# Minibinder designs against a Rhodobacterales SH3 domain-containing protein

Target sequence: MRITAAMVFLMLAGPVQAQRLAVPVDTSCPADSQAACAGAATVTGLNPQGDGFLAIRTGPGTRYKVIGKLYNGDEVTTYRSHGEWQAVRGRGVTGWVHGRWLDNHRP

Starting minibinder, 75 residues: GSEEEEDEEMFRRLLDYLRKNRDKYKSPAFKKLMAIMEKLEKQGKPTFSALVDQLDPEYDPDVDNAFTQIVDAVS

This is the structural model for those sequences.
Amino acid sequence: MRITAAMVFLMLAGPVQAQRLAVPVDTSCPADSQAACAGAATVTGLNPQGDGFLAIRTGPGTRYKVIGKLYNGDEVTTYRSHGEWQAVRGRGVTGWVHGRWLDNHRP
Amino acid sequence: GSEEEEDEEMFRRLLDYLRKNRDKYKSPAFKKLMAIMEKLEKQGKPTFSALVDQLDPEYDPDVDNAFTQIVDAVS
């Protein structure tokens, strides 16, 4: 139960769980920058016939915990990659996705 | 505690869950996940770490989604 005394009876849902990254994402590039360390991309290629989503994880690999989900057509901000894994922000979640399912990369 | 015992226990829980629920989890992704896990068991590598090491090099979002669902179900 995370309705705490710090939030005076606003009857809000508990605190939004903060993202806990095992491997930090470098977001130091300005939001309007189209330089090499920041850009945009689109999620593509996921199987539309199943429960297919692209997992956003706390680090670059399947051993890291899933903290979000992306779907075909979702737009993401892209940050510095680590191998085949791409740091992104999408649907309000910052973390790591496998870059093979990102396309339409733009500055 | 013993990280090796927890690693093997998690693998066993996942595989037992899949076997008991085979009729429920019939998609190609679940069948491939079970096949990977059974191969690891036959190779003497029945561990969560070995499973993850198998999934990363040939990443498949459908198998990864199946894996995530099973982890959530037994957690």
């Amino acid at each position: 139960m995370r309705i705490t005394a710090a939030m005076v009876f606003l009857m809000l849902a508990g605190p939004v769980q903060a993202q806990r990254l095992a491997v930090p994402v470098d977001t130091s590039c300005p939001a309007d920058s189209q330089a090499a360390c920041a850009g945009a991309a689109t999620v593509t290629g996921l199987n539309p016939q199943g429960d297919g989503f692209l997992a956003i994880r706390t680090g670059p690999g399947t051993r890291y915990k899933v903290i979000g989900k992306l779907y075909n057509g979702d737009e993401v901000t892209t940050y510095r990659s680590h191998g085949e894994w791409q740091a992104v922000r999408g649907r309000g979640v910052t973390g790591w996705v496998h870059g093979r399912w990102l396309d339409n990369h733009r500055p | 505690g013993s990280e090796e015992e927890e690693d093997e226990e998690m693998f066993r829980r996942l595989l037992d869950y899949l076997r008991k629920n085979r009729d429920k989890y019939k998609s190609p992704a679940f069948k491939k996940l079970m096949a990977i896990m059974e191969k690891l068991e036959k190779q003497g590598k029945p561990t969560f770490s070995a499973l993850v090491d198998q999934l990363d090099p040939e990443y498949d979002p459908d198998v990864d989604n199946a894996f995530t669902q099973i982890v959530d179900a037994v957690s």

The target site combines strand residues L54, A55, R57, W85 and H98 with loop residues L46, N47, D51 to F53, G61 to R63, V66 and W101. The binder meets it with helices 3 and 4 and the loop between them, which carries Y59.

All structures and binding outcomes here are computed, not measured. Each design is compared with the template, the best design up to that point.

## 1. L55->E + F67->N

Due to L55->E + F67->N, the predicted interaction is undermined. Both original side chains graze target T62, and F67 also brushes target R57. The variant has no reliable pose, perhaps because polar replacements weaken this hydrophobic edge or the binder's own packing.

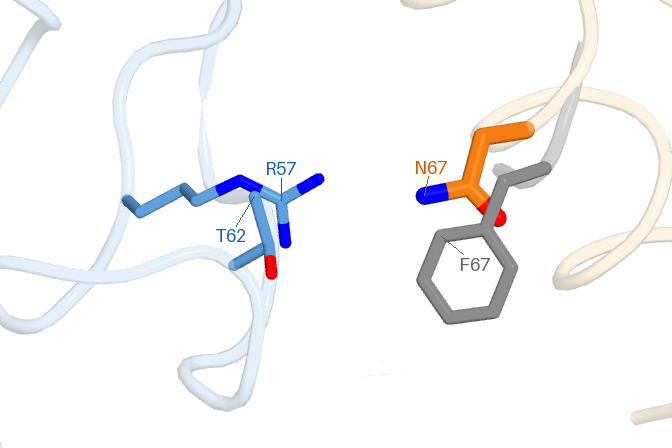
F67->N overlaid on the earlier pose near target R57 and T62, with the old side chain gray, the new one orange and target residues blue. These views use one predicted model apiece and draw its polar contacts as dashes; a bond that most other predictions lack is treated as absent in the text.

## 2. K42->Q + N65->Q

By the model's reckoning, K42->Q + N65->Q gives a weaker binder than the template. Binder K42 makes no lasting contact, while N65 lies against target F53 and hydrogen-bonds to its backbone. The variant cannot be placed confidently; glutamine keeps the amide but may overshoot that backbone.

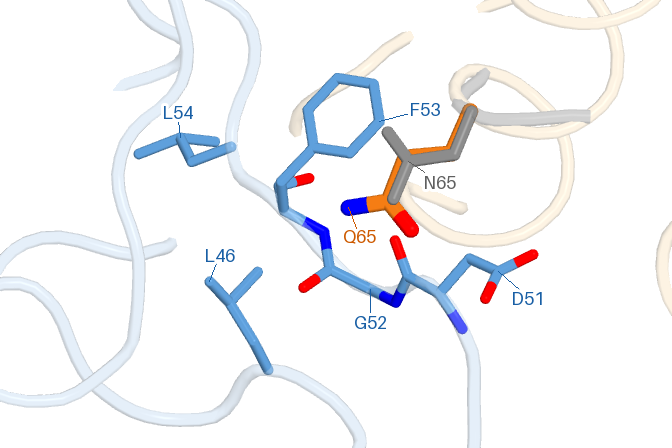
N65->Q overlaid on the earlier pose, beside target D51, G52 and F53.

## 3. D53->G + D56->Q

With D53->G + D56->Q applied, binding is presumably reduced. Binder D53 has no regular partner, but D56 sits against target G61 and T62 and hydrogen-bonds to T62, including its backbone. No dependable pose emerges. Glutamine may fit this loop poorly, or glycine may loosen helix 3.

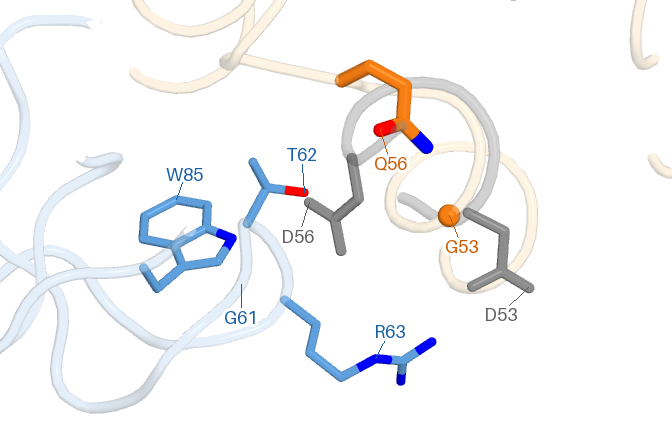
D53->G + D56->Q overlaid on the earlier pose, near target G61, T62 and R63.

## 4. D62->T

Predicted binding after D62->T is lower. Binder D62, in helix 4, hydrogen-bonds to target N47, and with threonine the pose becomes uncertain. A branched, neutral side chain probably cannot replace the carboxylate as a partner for that amide.

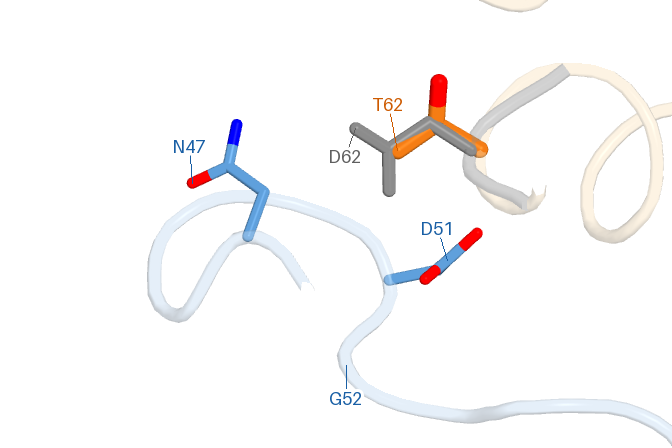
D62->T with target N47, D51 and G52.

## 5. D53->Y + N65->V

If tested, D53->Y + N65->V should come out behind the template. The model settles on no clear pose. Valine cannot make binder N65's side-chain hydrogen bond to the target F53 backbone, a plausible cause, although the tyrosine at the previously non-contacting position 53 may contribute.

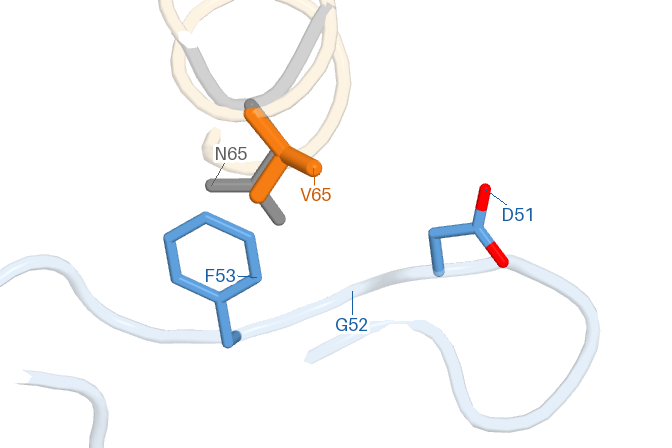
N65->V overlaid on the earlier pose, beside target D51, G52 and F53.

## 6. S49->G + P61->Q

Due to S49->G + P61->Q, the modelled interaction is weakened. Binder S49 only skims target R63, whereas P61 nestles against target L46 and W101. The variant's placement is unreliable. Glutamine loses proline's compact nonpolar ring, and glycine could also destabilize helix 3.

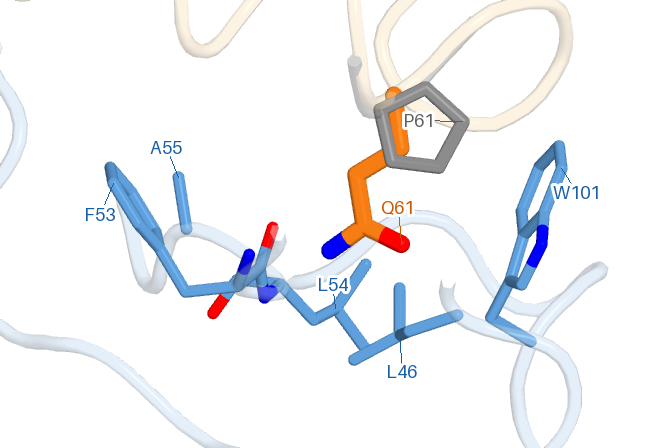
P61->Q overlaid on the earlier pose, near target L46, F53 and W101.

## 7. V52->D + D64->N

The model rates V52->D + D64->N a weaker binder than the template. Binder V52 rests on target R63, and D64 forms a salt bridge with target R57. With no trustworthy new pose, either the added charge at 52 or the lost charge at 64 could be responsible.

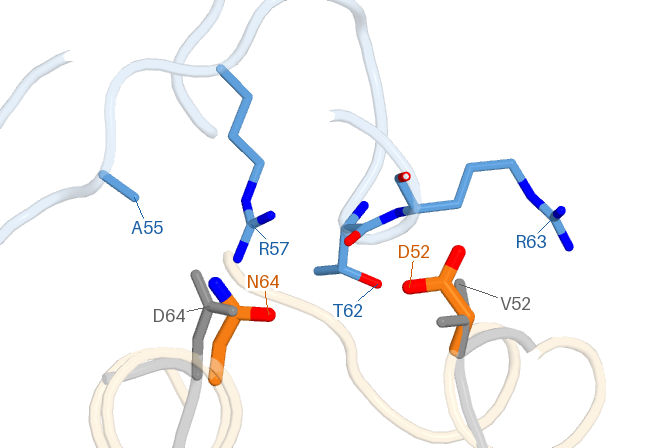
V52->D + D64->N overlaid on the earlier pose, near target R57, T62 and R63.

## 8. F30->H + S49->D

With F30->H + S49->D applied, binding is presumably enhanced. Where binder S49 hardly reaches target R63, aspartate forms a salt bridge with it. Position 30, in helix 2, makes no sustained contact either way. The charge pair is the likelier cause, though neither change is tried alone. Both enter the template.

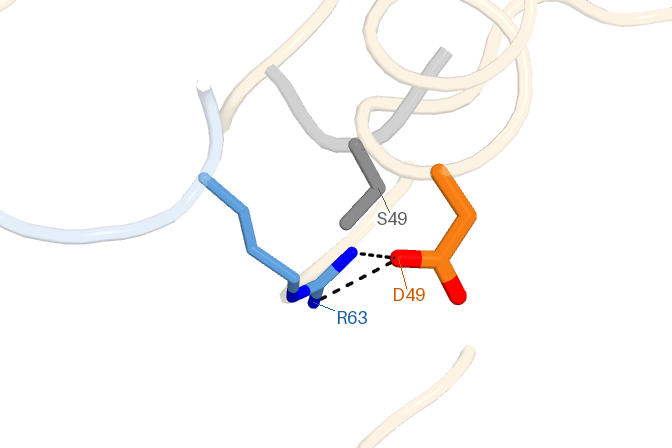
S49->D with target R63.

## 9. D56->S + Y59->F

Predicted binding after D56->S + Y59->F is reduced. Binder D56 hydrogen-bonds to target T62, while Y59 lies among target L54, T62, W85, H98 and W101, its backbone bonding to target R100. The variant lacks a convincing pose. Losing either the carboxylate or the tyrosine hydroxyl might explain this.

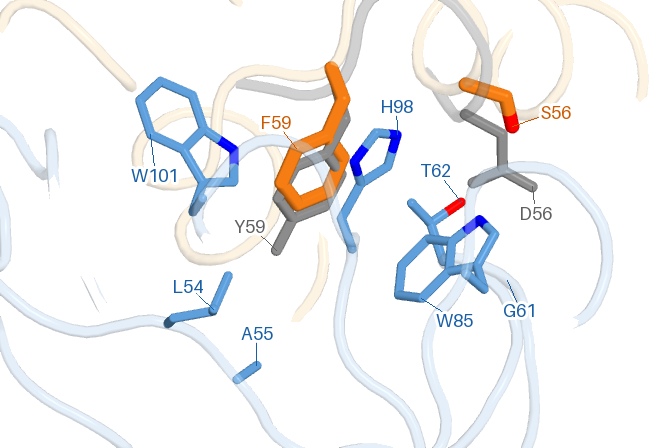
D56->S + Y59->F with target T62, W85, H98 and W101.

## 10. V52->T

If tested, V52->T should come out far ahead of the template. Binder V52 leans on target R63, and threonine contacts target T62 as well. Elsewhere, binder D53 gains a salt bridge to R63 and binder D62 settles against target N47, while Y59 loses its bond to target R100.

Threonine keeps valine's branched shape and adds a neutral hydroxyl, which may suit this polar loop better. The change is carried forward.

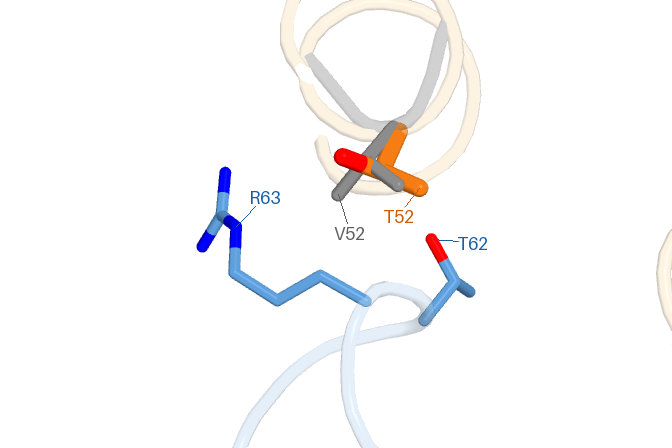
V52->T with target T62 and R63, the old binder overlaid on the new pose.

## 11. E3->Q + R13->N

Due to E3->Q + R13->N, the predicted interaction is undermined. Both positions lie in binder helix 1, and neither holds a contact with the target before or after. The contacts do not explain this result.

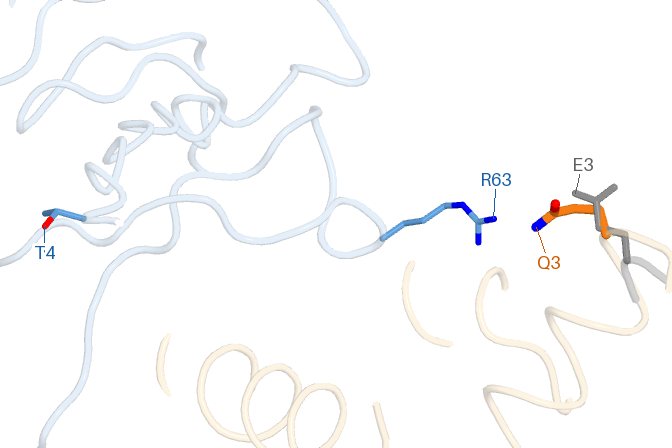
E3->Q with target T4 and R63.

## 12. M10->L + T68->V

By the model's reckoning, M10->L + T68->V is a stronger binder than the template. Valine keeps binder T68's contact with target F53 and V66 but gives up its hydrogen bond to target R57. A methyl may suit this hydrophobic patch better than a hydroxyl. Position 10 stays off the interface but could act through the fold. Both changes join the template.

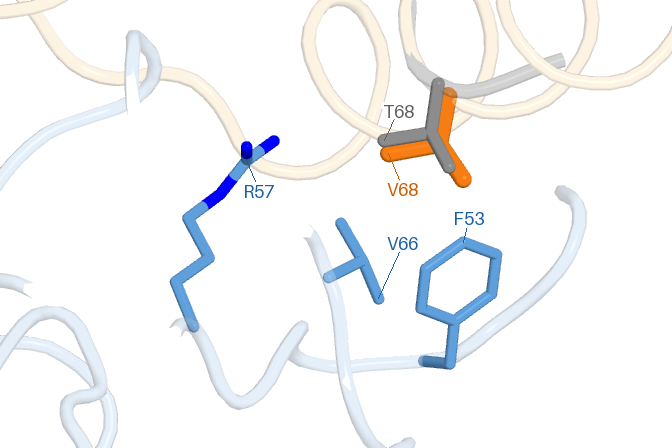
T68->V with target F53, R57 and V66.

## 13. P61->K + V68->L

With P61->K + V68->L applied, binding is presumably much reduced. Binder P61 fits against target L46 and W101, and V68 against target F53 and V66. The new pose is unresolved. Lysine brings charge to one hydrophobic patch, and leucine may crowd the other.

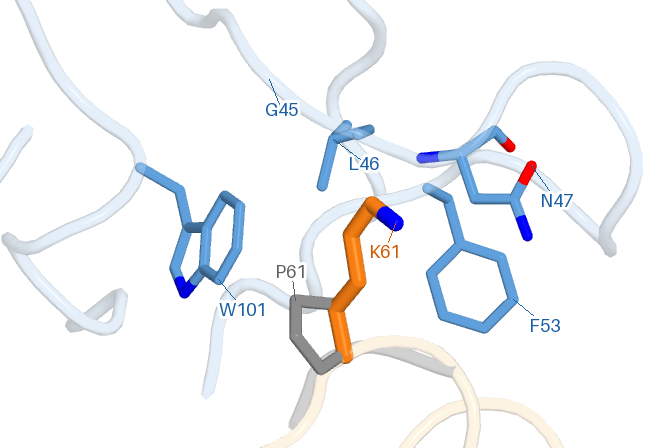
P61->K overlaid on the earlier pose, near target L46, F53 and W101.

## 14. P61->S + D62->L

Predicted binding after P61->S + D62->L is sharply lower. Serine still touches target W101 but loses L46, and leucine touches target N47 without aspartate's hydrogen bond. Binder Y59 also leaves target L54. New backbone hydrogen bonds, from binder T52 to target T62 and from Y59 to target R100, apparently fail to compensate.

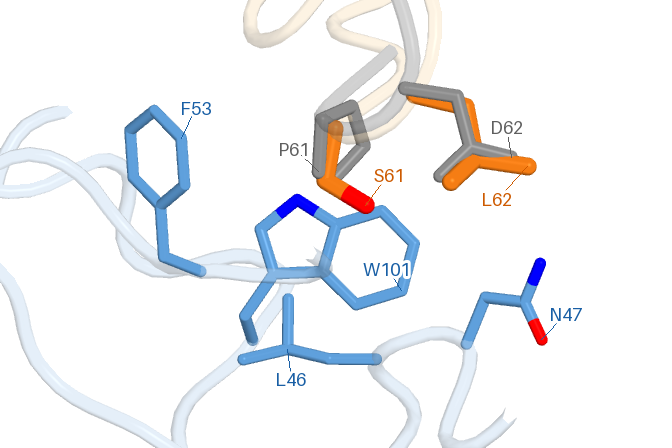
P61->S + D62->L with target L46, N47, F53 and W101.

## 15. P61->V + F67->K

If tested, P61->V + F67->K should fall far behind the template. The changes replace binder P61's ring against target L46 and W101 and F67's ring against target T62, leaving no credible pose. Valine is nonpolar, so proline's shape or rigidity may matter, but lysine near target R57 could equally be at fault.

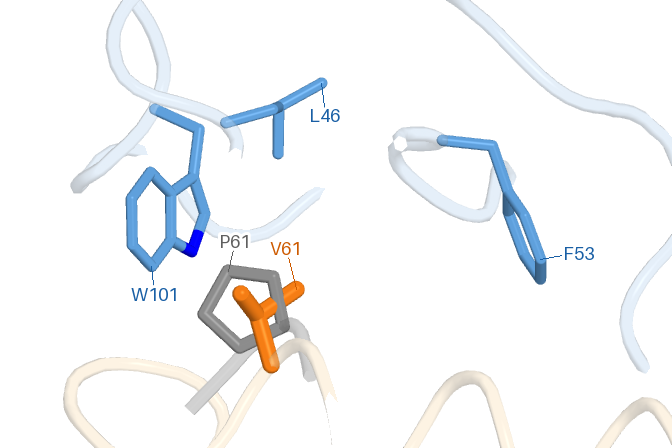
P61->V with target L46, F53 and W101.

## 16. D56->S

Due to D56->S, the modelled interaction is severely undermined. Serine keeps the hydrogen bonds to target T62 but loses aspartate's close fit against G61 and T62. Binder F48 also comes off target R63 and F67 off T62, although binder T52 gains a backbone bond to T62.

Hydrogen bonding alone seems insufficient here, and aspartate's size and charge probably help seat the loop. This change could also account for design 9, leaving the effect of Y59->F open.

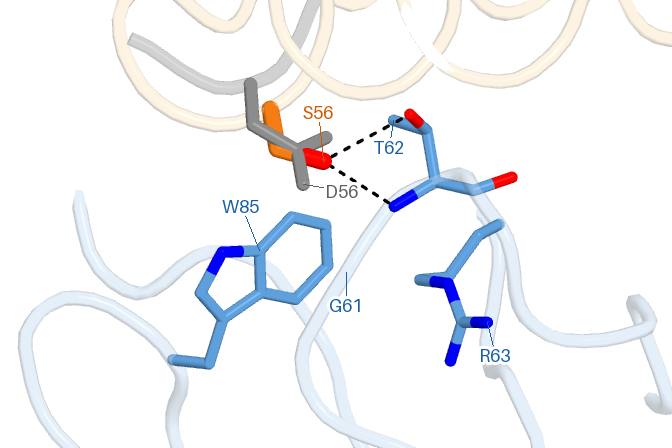
D56->S with target G61, T62, R63 and W85.

## 17. N65->D

The model rates N65->D a far weaker binder than the template. Binder N65 lies on target F53 and hydrogen-bonds to the backbone of G52 and F53. Aspartate yields no secure pose despite its similar size, possibly because it lacks the amide donor and puts negative charge near target D51.

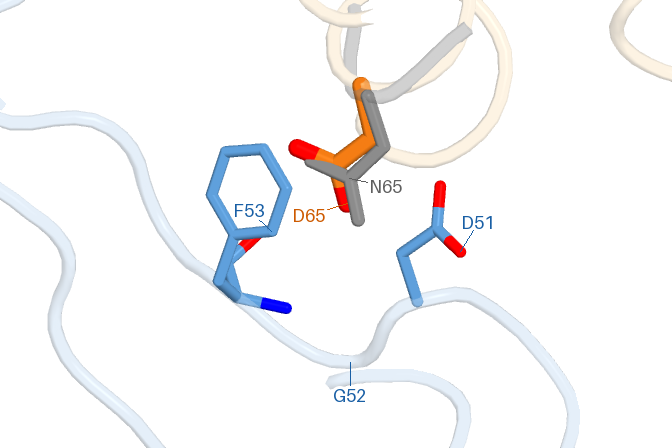
N65->D overlaid on the earlier pose, beside target D51, G52 and F53.

## Final design

Design 12 is the best overall, carrying M10->L + F30->H + S49->D + V52->T + T68->V. It has a confidently modelled interface and is predicted to bind far better than the start.

Final sequence: GSEEEEDEELFRRLLDYLRKNRDKYKSPAHKKLMAIMEKLEKQGKPTFDALTDQLDPEYDPDVDNAFVQIVDAVS

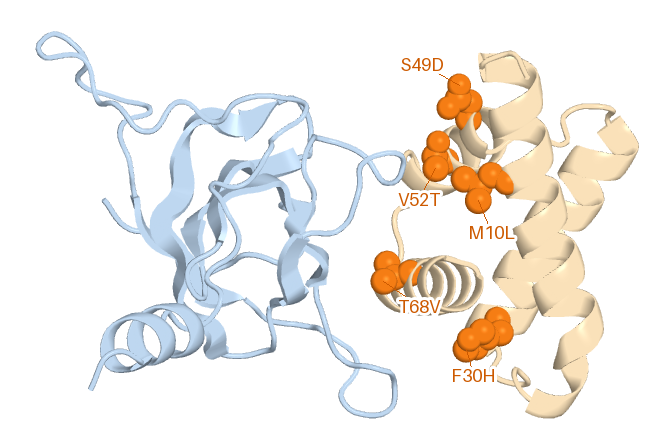
The final complex, with the target pale blue, the binder pale orange and side chains that differ from the start as orange spheres.

## What the target wants

At the target's G61 to R63 loop, the predictions favor binder D49 for a salt bridge, the small branched and polar T52, and D56 for both fit and hydrogen bonds. T52 is the one improvement isolated to a single change. Binder F48, L55 and F67 add nonpolar contact.

In the middle, the favored design keeps aromatic Y59 against target W85, H98 and W101, and compact P61 against target L46 and W101. Further along helix 4, it pairs binder D62 with target N47, D64 with target R57, and the neutral amide of N65 with the target G52 and F53 backbone. Small, hydrophobic V68 covers target F53 and V66.

The predictions most clearly disfavor serine at binder position 56, threonine at 62 and aspartate at 65. Every design replacing P61, F67 or D64 also fares worse, though always alongside another change. Even conservative swaps call for caution, since matching only a side chain's size or its hydrogen bonds can fall well short.